# Mutating a minibinder against a C2 domain-containing protein

The target is a C2 domain-containing protein from Lipomycetaceae.

Target sequence: MAEINTASKMGAGGAGPEKLGVLIAIFIKGKNLPNRRKMGKQDPYCTARIAQNAQNTKTDKRGGQTPHWDHELRFDVYDTPDSQKMKVTVLDDNDARPELIGDALIDLKPAFERSSADGYDNWHPIMFKNKYAGEIFIEMTFYAKVRGRRPS

Starting binder: GLTPRQREVLERLAQEFVEQVIRDAGSRDPDAAFDRRHAMLRAIAKELKRQGVSKELARAIVLELRQAGTALRKYLRDQ

All structures and binding effects here are computed rather than measured, and may be mistaken.

1. Do the binder mutations Q67->E and K74->M enhance binding to the target? No, they are predicted to reduce it sharply, so the starting design remains our baseline. On the binder's third helix, Q67 rests against target D70 and hydrogen-bonds to its backbone, while K74 forms a salt bridge with target D60. The variant cannot be placed reliably on the target. Glutamate would bring one acid up to another, and methionine has no charge for a salt bridge, so either could be responsible.

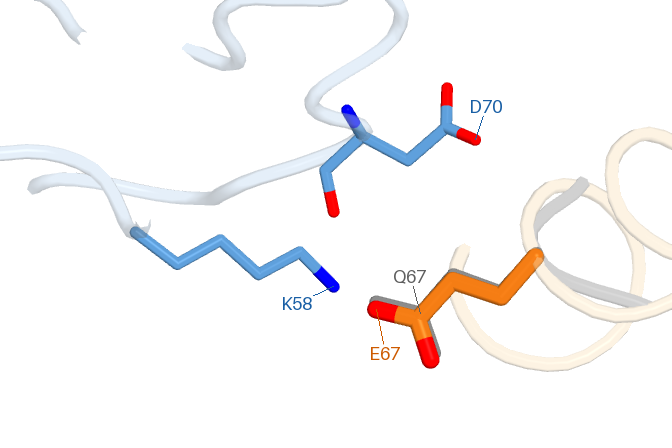
Q67->E overlaid on the baseline pose, with the old side chain gray, the new one orange, and target K58 and D70 blue. In every panel, a dashed line is a polar contact in that particular model; the text goes by what most predictions agree on, which may be fewer bonds.

2. Where does the variant with R59->L and R73->A land relative to the baseline? Far below it in the prediction, and we set it aside. Both positions are on helix 3. Binder R59 lies against target I24, pairs with target E72 and hydrogen-bonds to target Y143, while binder R73 hydrogen-bonds to target H68. Leucine and alanine side chains cannot make these polar contacts, which may be why no convincing complex emerges.

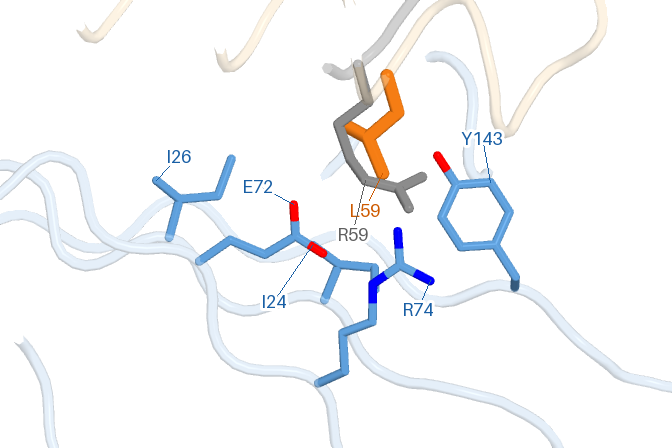
R59->L among target I24, I26, E72, R74 and Y143.

3. H38->Y would impair recognition of the target. True? True, predicted recognition is severely impaired, and H38 stays. This histidine, on binder helix 2, hydrogen-bonds to target D121 and nestles against both it and target F137. With tyrosine, the binding arrangement becomes uncertain. An aromatic ring alone seems insufficient, perhaps because tyrosine is longer and carries its hydrogen-bonding group too far out.

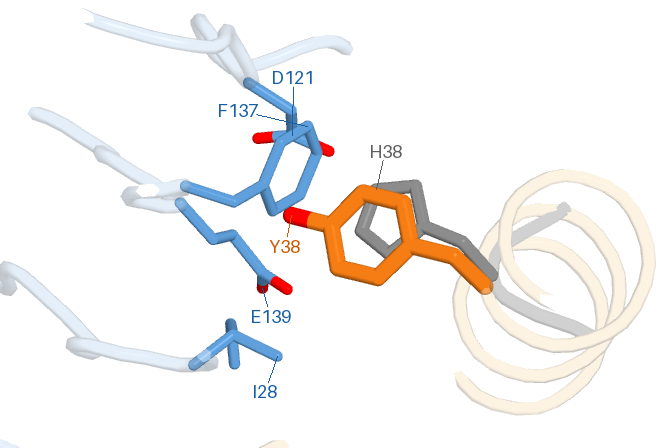
H38->Y overlaid on the baseline pose, near target I28, D121, F137 and E139.

4. Does F34->M strengthen binding? No, computed binding falls steeply, and we keep phenylalanine. From helix 2, binder F34 sits against target I28, K29, W123 and F137, a largely nonpolar patch. The methionine variant finds no dependable fit. Methionine is hydrophobic too, so the likely loss is the broad, rigid ring, which suits aromatic neighbours better than a flexible chain does.

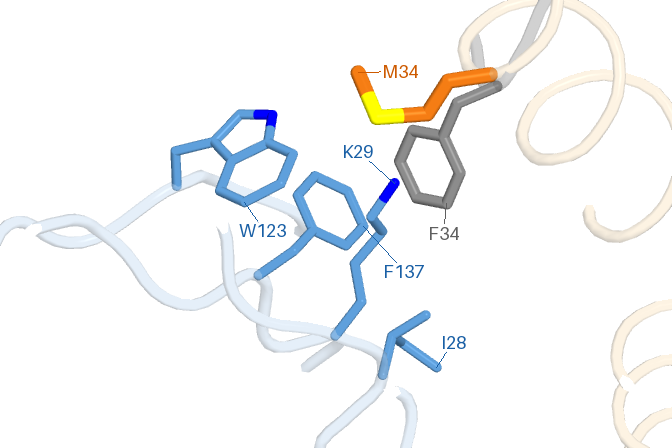
F34->M overlaid on the baseline pose, with target I28, K29, W123 and F137.

5. Where do R59->K, R66->F and R73->K together leave the design? Far below the baseline in predicted binding, so none is kept. On helix 3, binder R66 lies along target I28 and D70 and forms a salt bridge with target E139. Phenylalanine removes that charge, whereas the lysines keep theirs but have less reach toward target E72 and H68. The change at 66 is the most drastic chemically, but with three mutations and no trustworthy complex we cannot single it out.

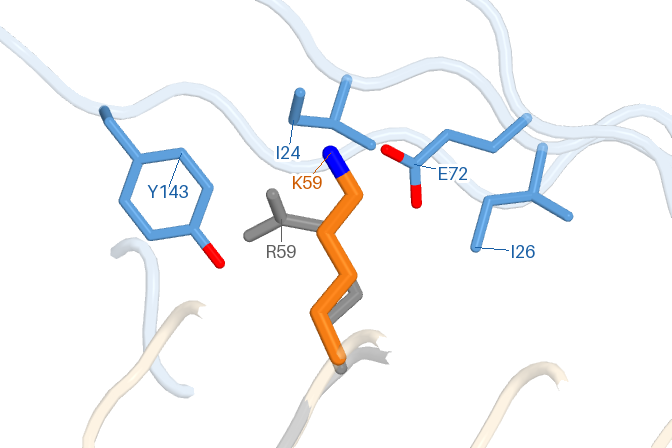
R59->K overlaid on the baseline pose, beside target I24, I26, E72 and Y143.

6. Is it true that F34->V with K55->R would impair recognition? It is, and heavily, according to the prediction, so the baseline holds. Binder F34 covers the patch around target W123 and F137, and binder K55, early in helix 3, leans on target Y143. The variant's position on the target is unresolved. Valine is probably too small to stand in for the ring, though the arginine may also contribute.

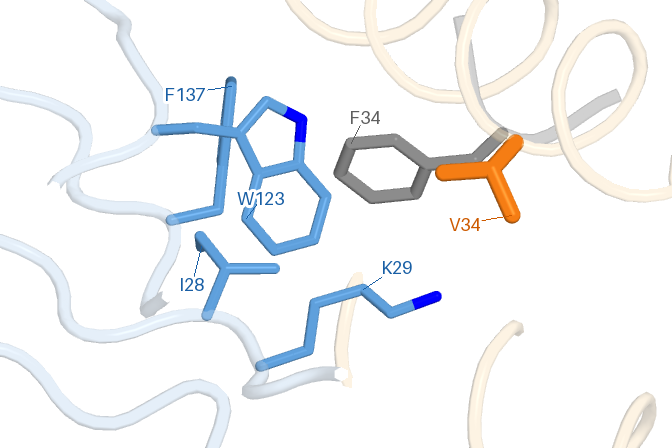
F34->V overlaid on the baseline pose, facing target I28, K29, W123 and F137.

7. Do F34->Q and Q67->L enhance binding? No, it is expected to be much weaker, and both are dropped. Glutamine puts a polar amide where binder F34 meets the nonpolar patch, while leucine gives up binder Q67's hydrogen bond to the backbone of target D70. No reliable complex results, and either mismatch could account for that.

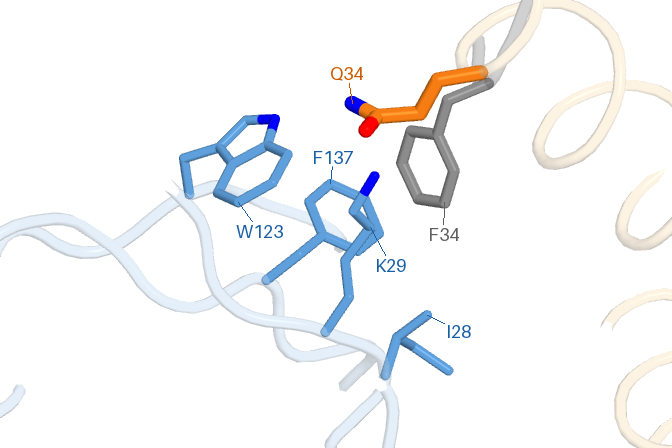
F34->Q overlaid on the baseline pose, against target I28, K29, W123 and F137.

8. Where does the combination of R37->Q, R42->K and R59->K land? Above the baseline in predicted binding, and all three carry forward. On helix 2, binder position 37 has no lasting contact before or after. Binder R42 pairs with target D121 and E139 and hydrogen-bonds to the backbone of target D118, whereas K42 holds only D121. Binder K59 leaves target I24 and E72, pairs with E139, hydrogen-bonds to T141 and rests on Y143. The lysines may share out the target's acids more comfortably, though no mutation is isolated. R59->K, also present in round 5, is evidently tolerable in this company.

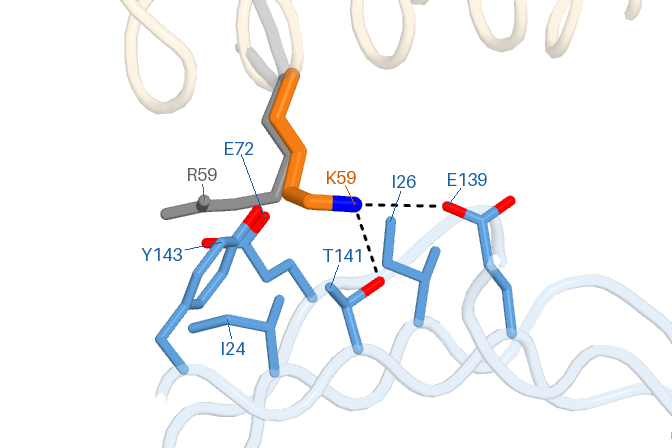
R59->K with target I24, I26, E72, E139, T141 and Y143.

9. D31->E, E56->R and K59->M would impair recognition. True? True, the predicted loss is large, and the baseline is unchanged. Each original residue makes a salt bridge: binder D31 on helix 2 with target K31, and binder E56 and K59 on helix 3 with target R74 and E139, respectively. The variant has no well-defined placement. Arginine at 56 would face another positive charge, methionine cannot pair with an acid, and glutamate shifts the charge at 31 outward, so there are several plausible causes.

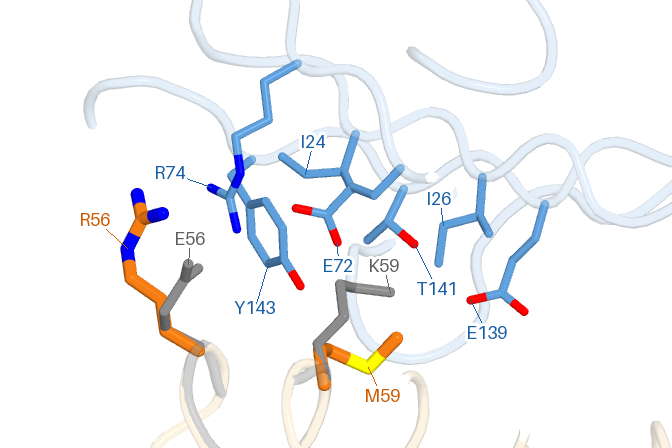
K59->M and E56->R overlaid on the baseline pose, near target E72, R74, E139, T141 and Y143.

10. Does K46->H improve binding? No, modelled binding declines, and the mutation is not adopted in this round. Binder K46, on helix 2, only grazes the target loop at A117 and D118, and histidine makes no persistent contact here. Losing a positive charge near that aspartate may matter, but such faint contacts explain little.

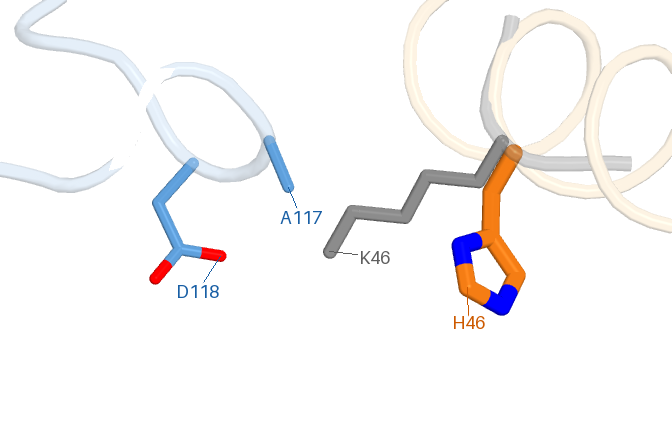
K46->H beside target A117 and D118.

11. Where does E64->R stand relative to the baseline? Above it, by prediction, and it becomes the new baseline. Neither glutamate nor arginine at this helix 3 position keeps contact with the target, so contacts do not explain the gain. One possibility is that a more positive binder suits a target surface rich in acids.

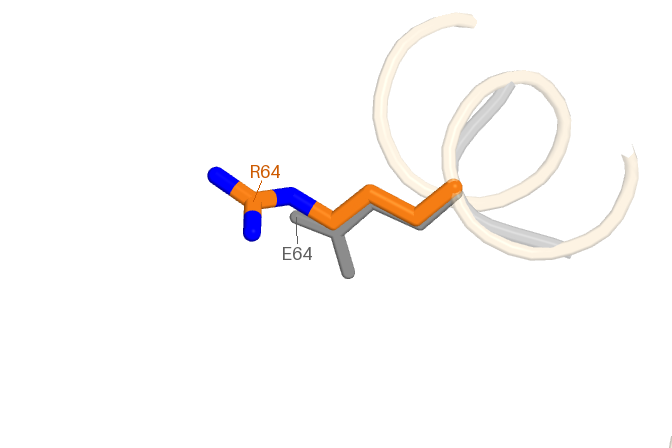
E64->R, with no target residue near enough to draw.

12. Would H38->R with R73->M impair recognition? Yes, it is predicted to suffer, and neither is retained. Binder position 73 is not steadily engaged in this baseline or in the variant. At binder position 38, arginine replaces histidine's hydrogen bond with salt bridges to target D121 and E139, still touching target F137. Elsewhere, however, binder F34 loses target W123, binder K59 loses its bridge to target E139, and binder Q67 no longer rests against target D70. The arginine may compete with binder K59 and unsettle the fit, so new salt bridges need not bring a net gain.

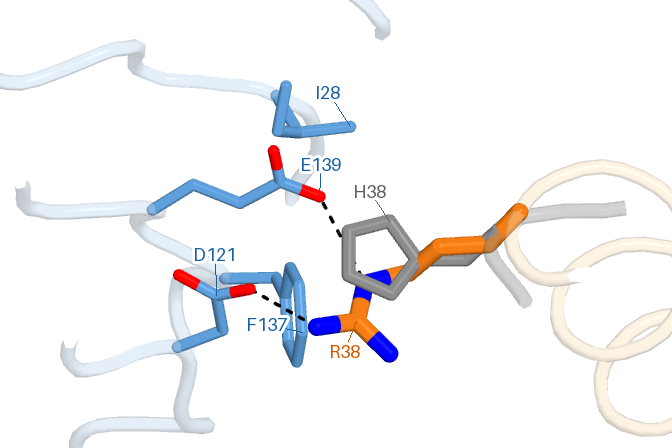
H38->R among target I28, D121, F137 and E139.

13. Does R66->K enhance binding? No, the prediction shows a large drop, and arginine stays. Binder R66 spans target I28 and D70 while pairing with target E139, and with lysine no credible complex appears. Because this mutation comes alone and preserves the charge, we can infer that arginine's reach or its flat guanidinium group matters here.

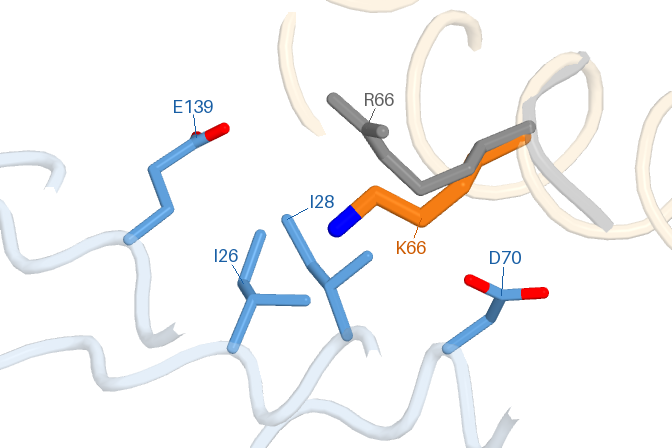
R66->K overlaid on the baseline pose, with target I26, I28, D70 and E139.

14. Where do L63->H and Q67->N put the design? Far beneath the baseline in computed binding, so both are discarded. Binder L63 and Q67, a turn apart on helix 3, press against target D70, and Q67 also bonds to its backbone. Histidine is more polar than leucine, and asparagine may be too short for that bond. Either could explain why the variant has no settled position.

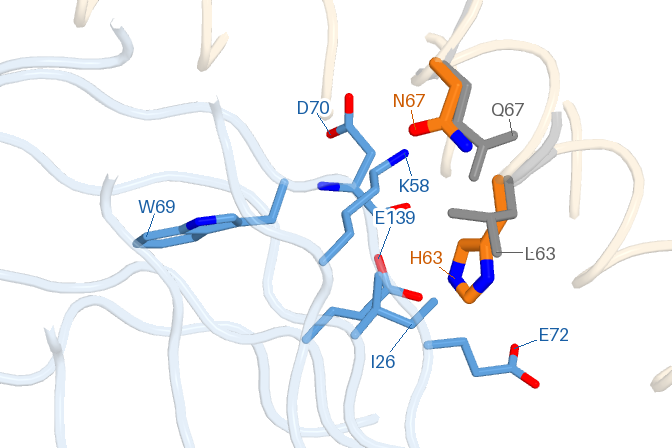
L63->H and Q67->N overlaid on the baseline pose, near target I26, W69, D70 and E72.

15. D31->Y with T70->Y would impair recognition. True? True, it is predicted to be far poorer, and the baseline stands. Binder D31 pairs with target K31, while binder T70, on helix 3, touches target H68 and hydrogen-bonds to target D70. The variant cannot be positioned with any certainty. Tyrosine removes the charge at 31 and may be too bulky for the space at 70.

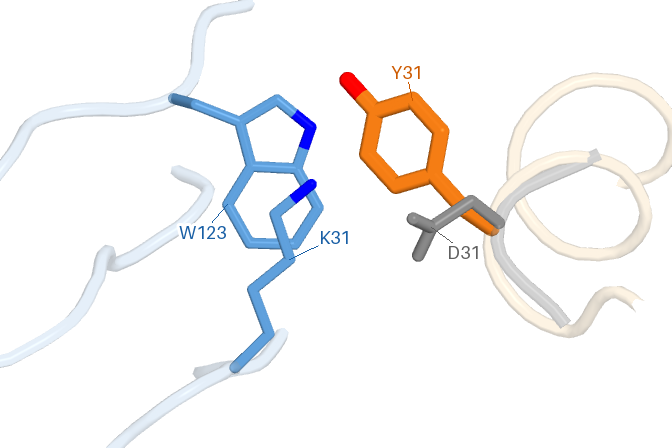
D31->Y overlaid on the baseline pose, beside target K31 and W123.

16. Do K49->I and S54->A enhance binding? Yes, predicted binding improves, and both join the baseline. Binder K49 on helix 2 just brushes target A117, I49 makes no sustained contact, and binder loop position 54 has none either way. Binder K59 even loses its bridge to target E139 and its packing against target Y143. The contacts therefore leave this improvement unexplained.

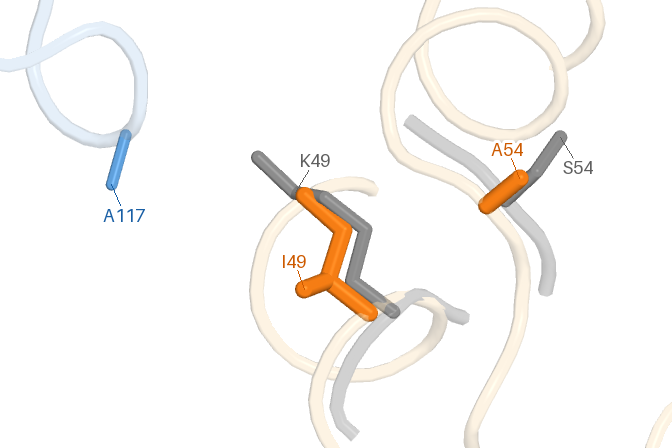
K49->I and S54->A with target A117.

17. Where does the variant with R66->Q, R73->Q and K74->R land? Far below the baseline in the prediction, and we leave it behind. In the baseline, binder R66 engages target I28, D70 and E139, binder R73 holds target H68, and binder K74 pairs with target D60. Now the binder shifts. Its Q66 hydrogen-bonds to target S116 and meets target Y143, its residues 73 and 74 disengage, and its Q67 stops resting on target D70. The original residues probably act together to keep helix 3 in register.

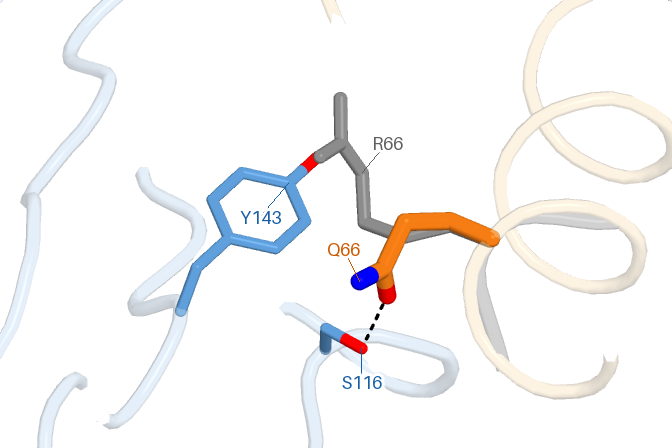
R66->Q with target S116 and Y143, the old binder overlaid on the new pose.

18. K46->H with K55->P would impair recognition. True? Not true; recognition is predicted to improve, and both are kept. Binder K46, by now paired with target D118, gives way to a histidine lying against target A117 and D118. Binder K55 hydrogen-bonds to target S116 and touches target Y143, whereas proline simply rests on S116. Binder I49 gains contact with target A117, and binder D31 loses its bridge to target K31. Proline is often tolerated near a helix's start, and a closer fit to this target loop may outweigh the lost polar contacts. Since K46->H alone lowers predicted binding in round 10, the difference may lie in the proline or in the mutations adopted in between.

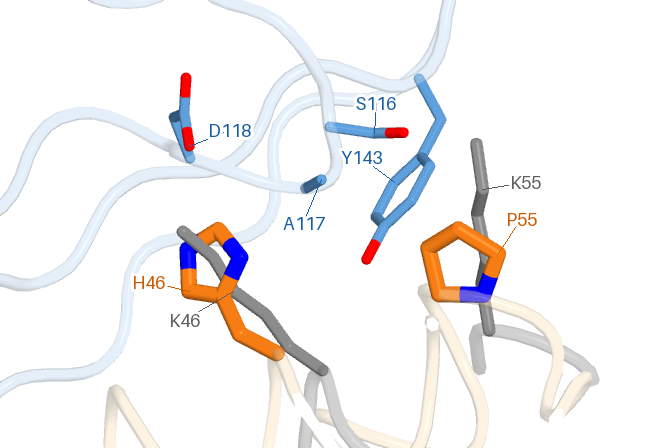
K46->H and K55->P with target S116, A117, D118 and Y143.

The design from round 18 is the best overall and is predicted to bind far better than the start, with a confidently modelled interface. It carries R37->Q, R42->K, K46->H, K49->I, S54->A, K55->P, R59->K and E64->R.

Final binder: GLTPRQREVLERLAQEFVEQVIRDAGSRDPDAAFDRQHAMLKAIAHELIRQGVAPELAKAIVLRLRQAGTALRKYLRDQ

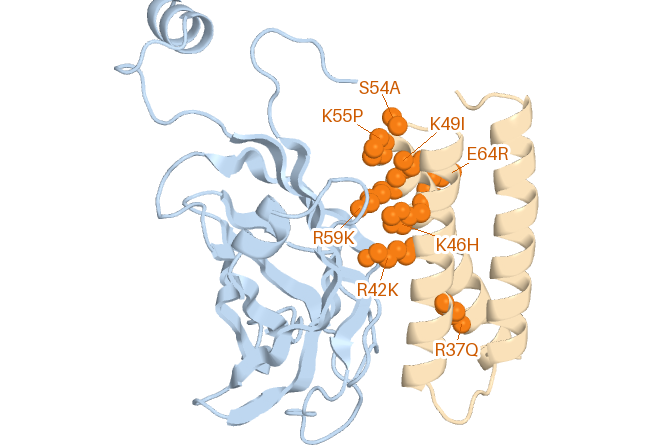
The whole final complex, with the target pale blue, the binder pale orange, and side chains that differ from the start as orange spheres.

So what does this target want from a binder? The predictions most clearly favor three binder residues, each tested by a lone mutation: F34, a ring for the patch around target W123 and F137; H38, a compact hydrogen-bonding partner for target D121; and R66, a long, positive side chain that spans target I28 and D70 to reach E139.

On evidence from combined mutations, they also favor keeping the binder's nonpolar L63 and hydrogen-bonding Q67 and T70 around target D70, acidic E56 opposite target R74, and basic K74 opposite target D60. Lysines suit binder positions 42 and 59, near target D121 and T141, and binder H46, I49 and P55 together fit the target loop from S116 to D118. Arginine is favored over glutamate at binder position 64, even without a steady contact.

The predictions argue against an acid or a bulky ring facing target D70 and against a positive charge facing target R74, though these changes appear only alongside others. Above all, they discourage treating similar side chains as interchangeable at the heart of the interface: methionine at binder position 34, tyrosine at 38 and lysine at 66 each carry a large predicted cost.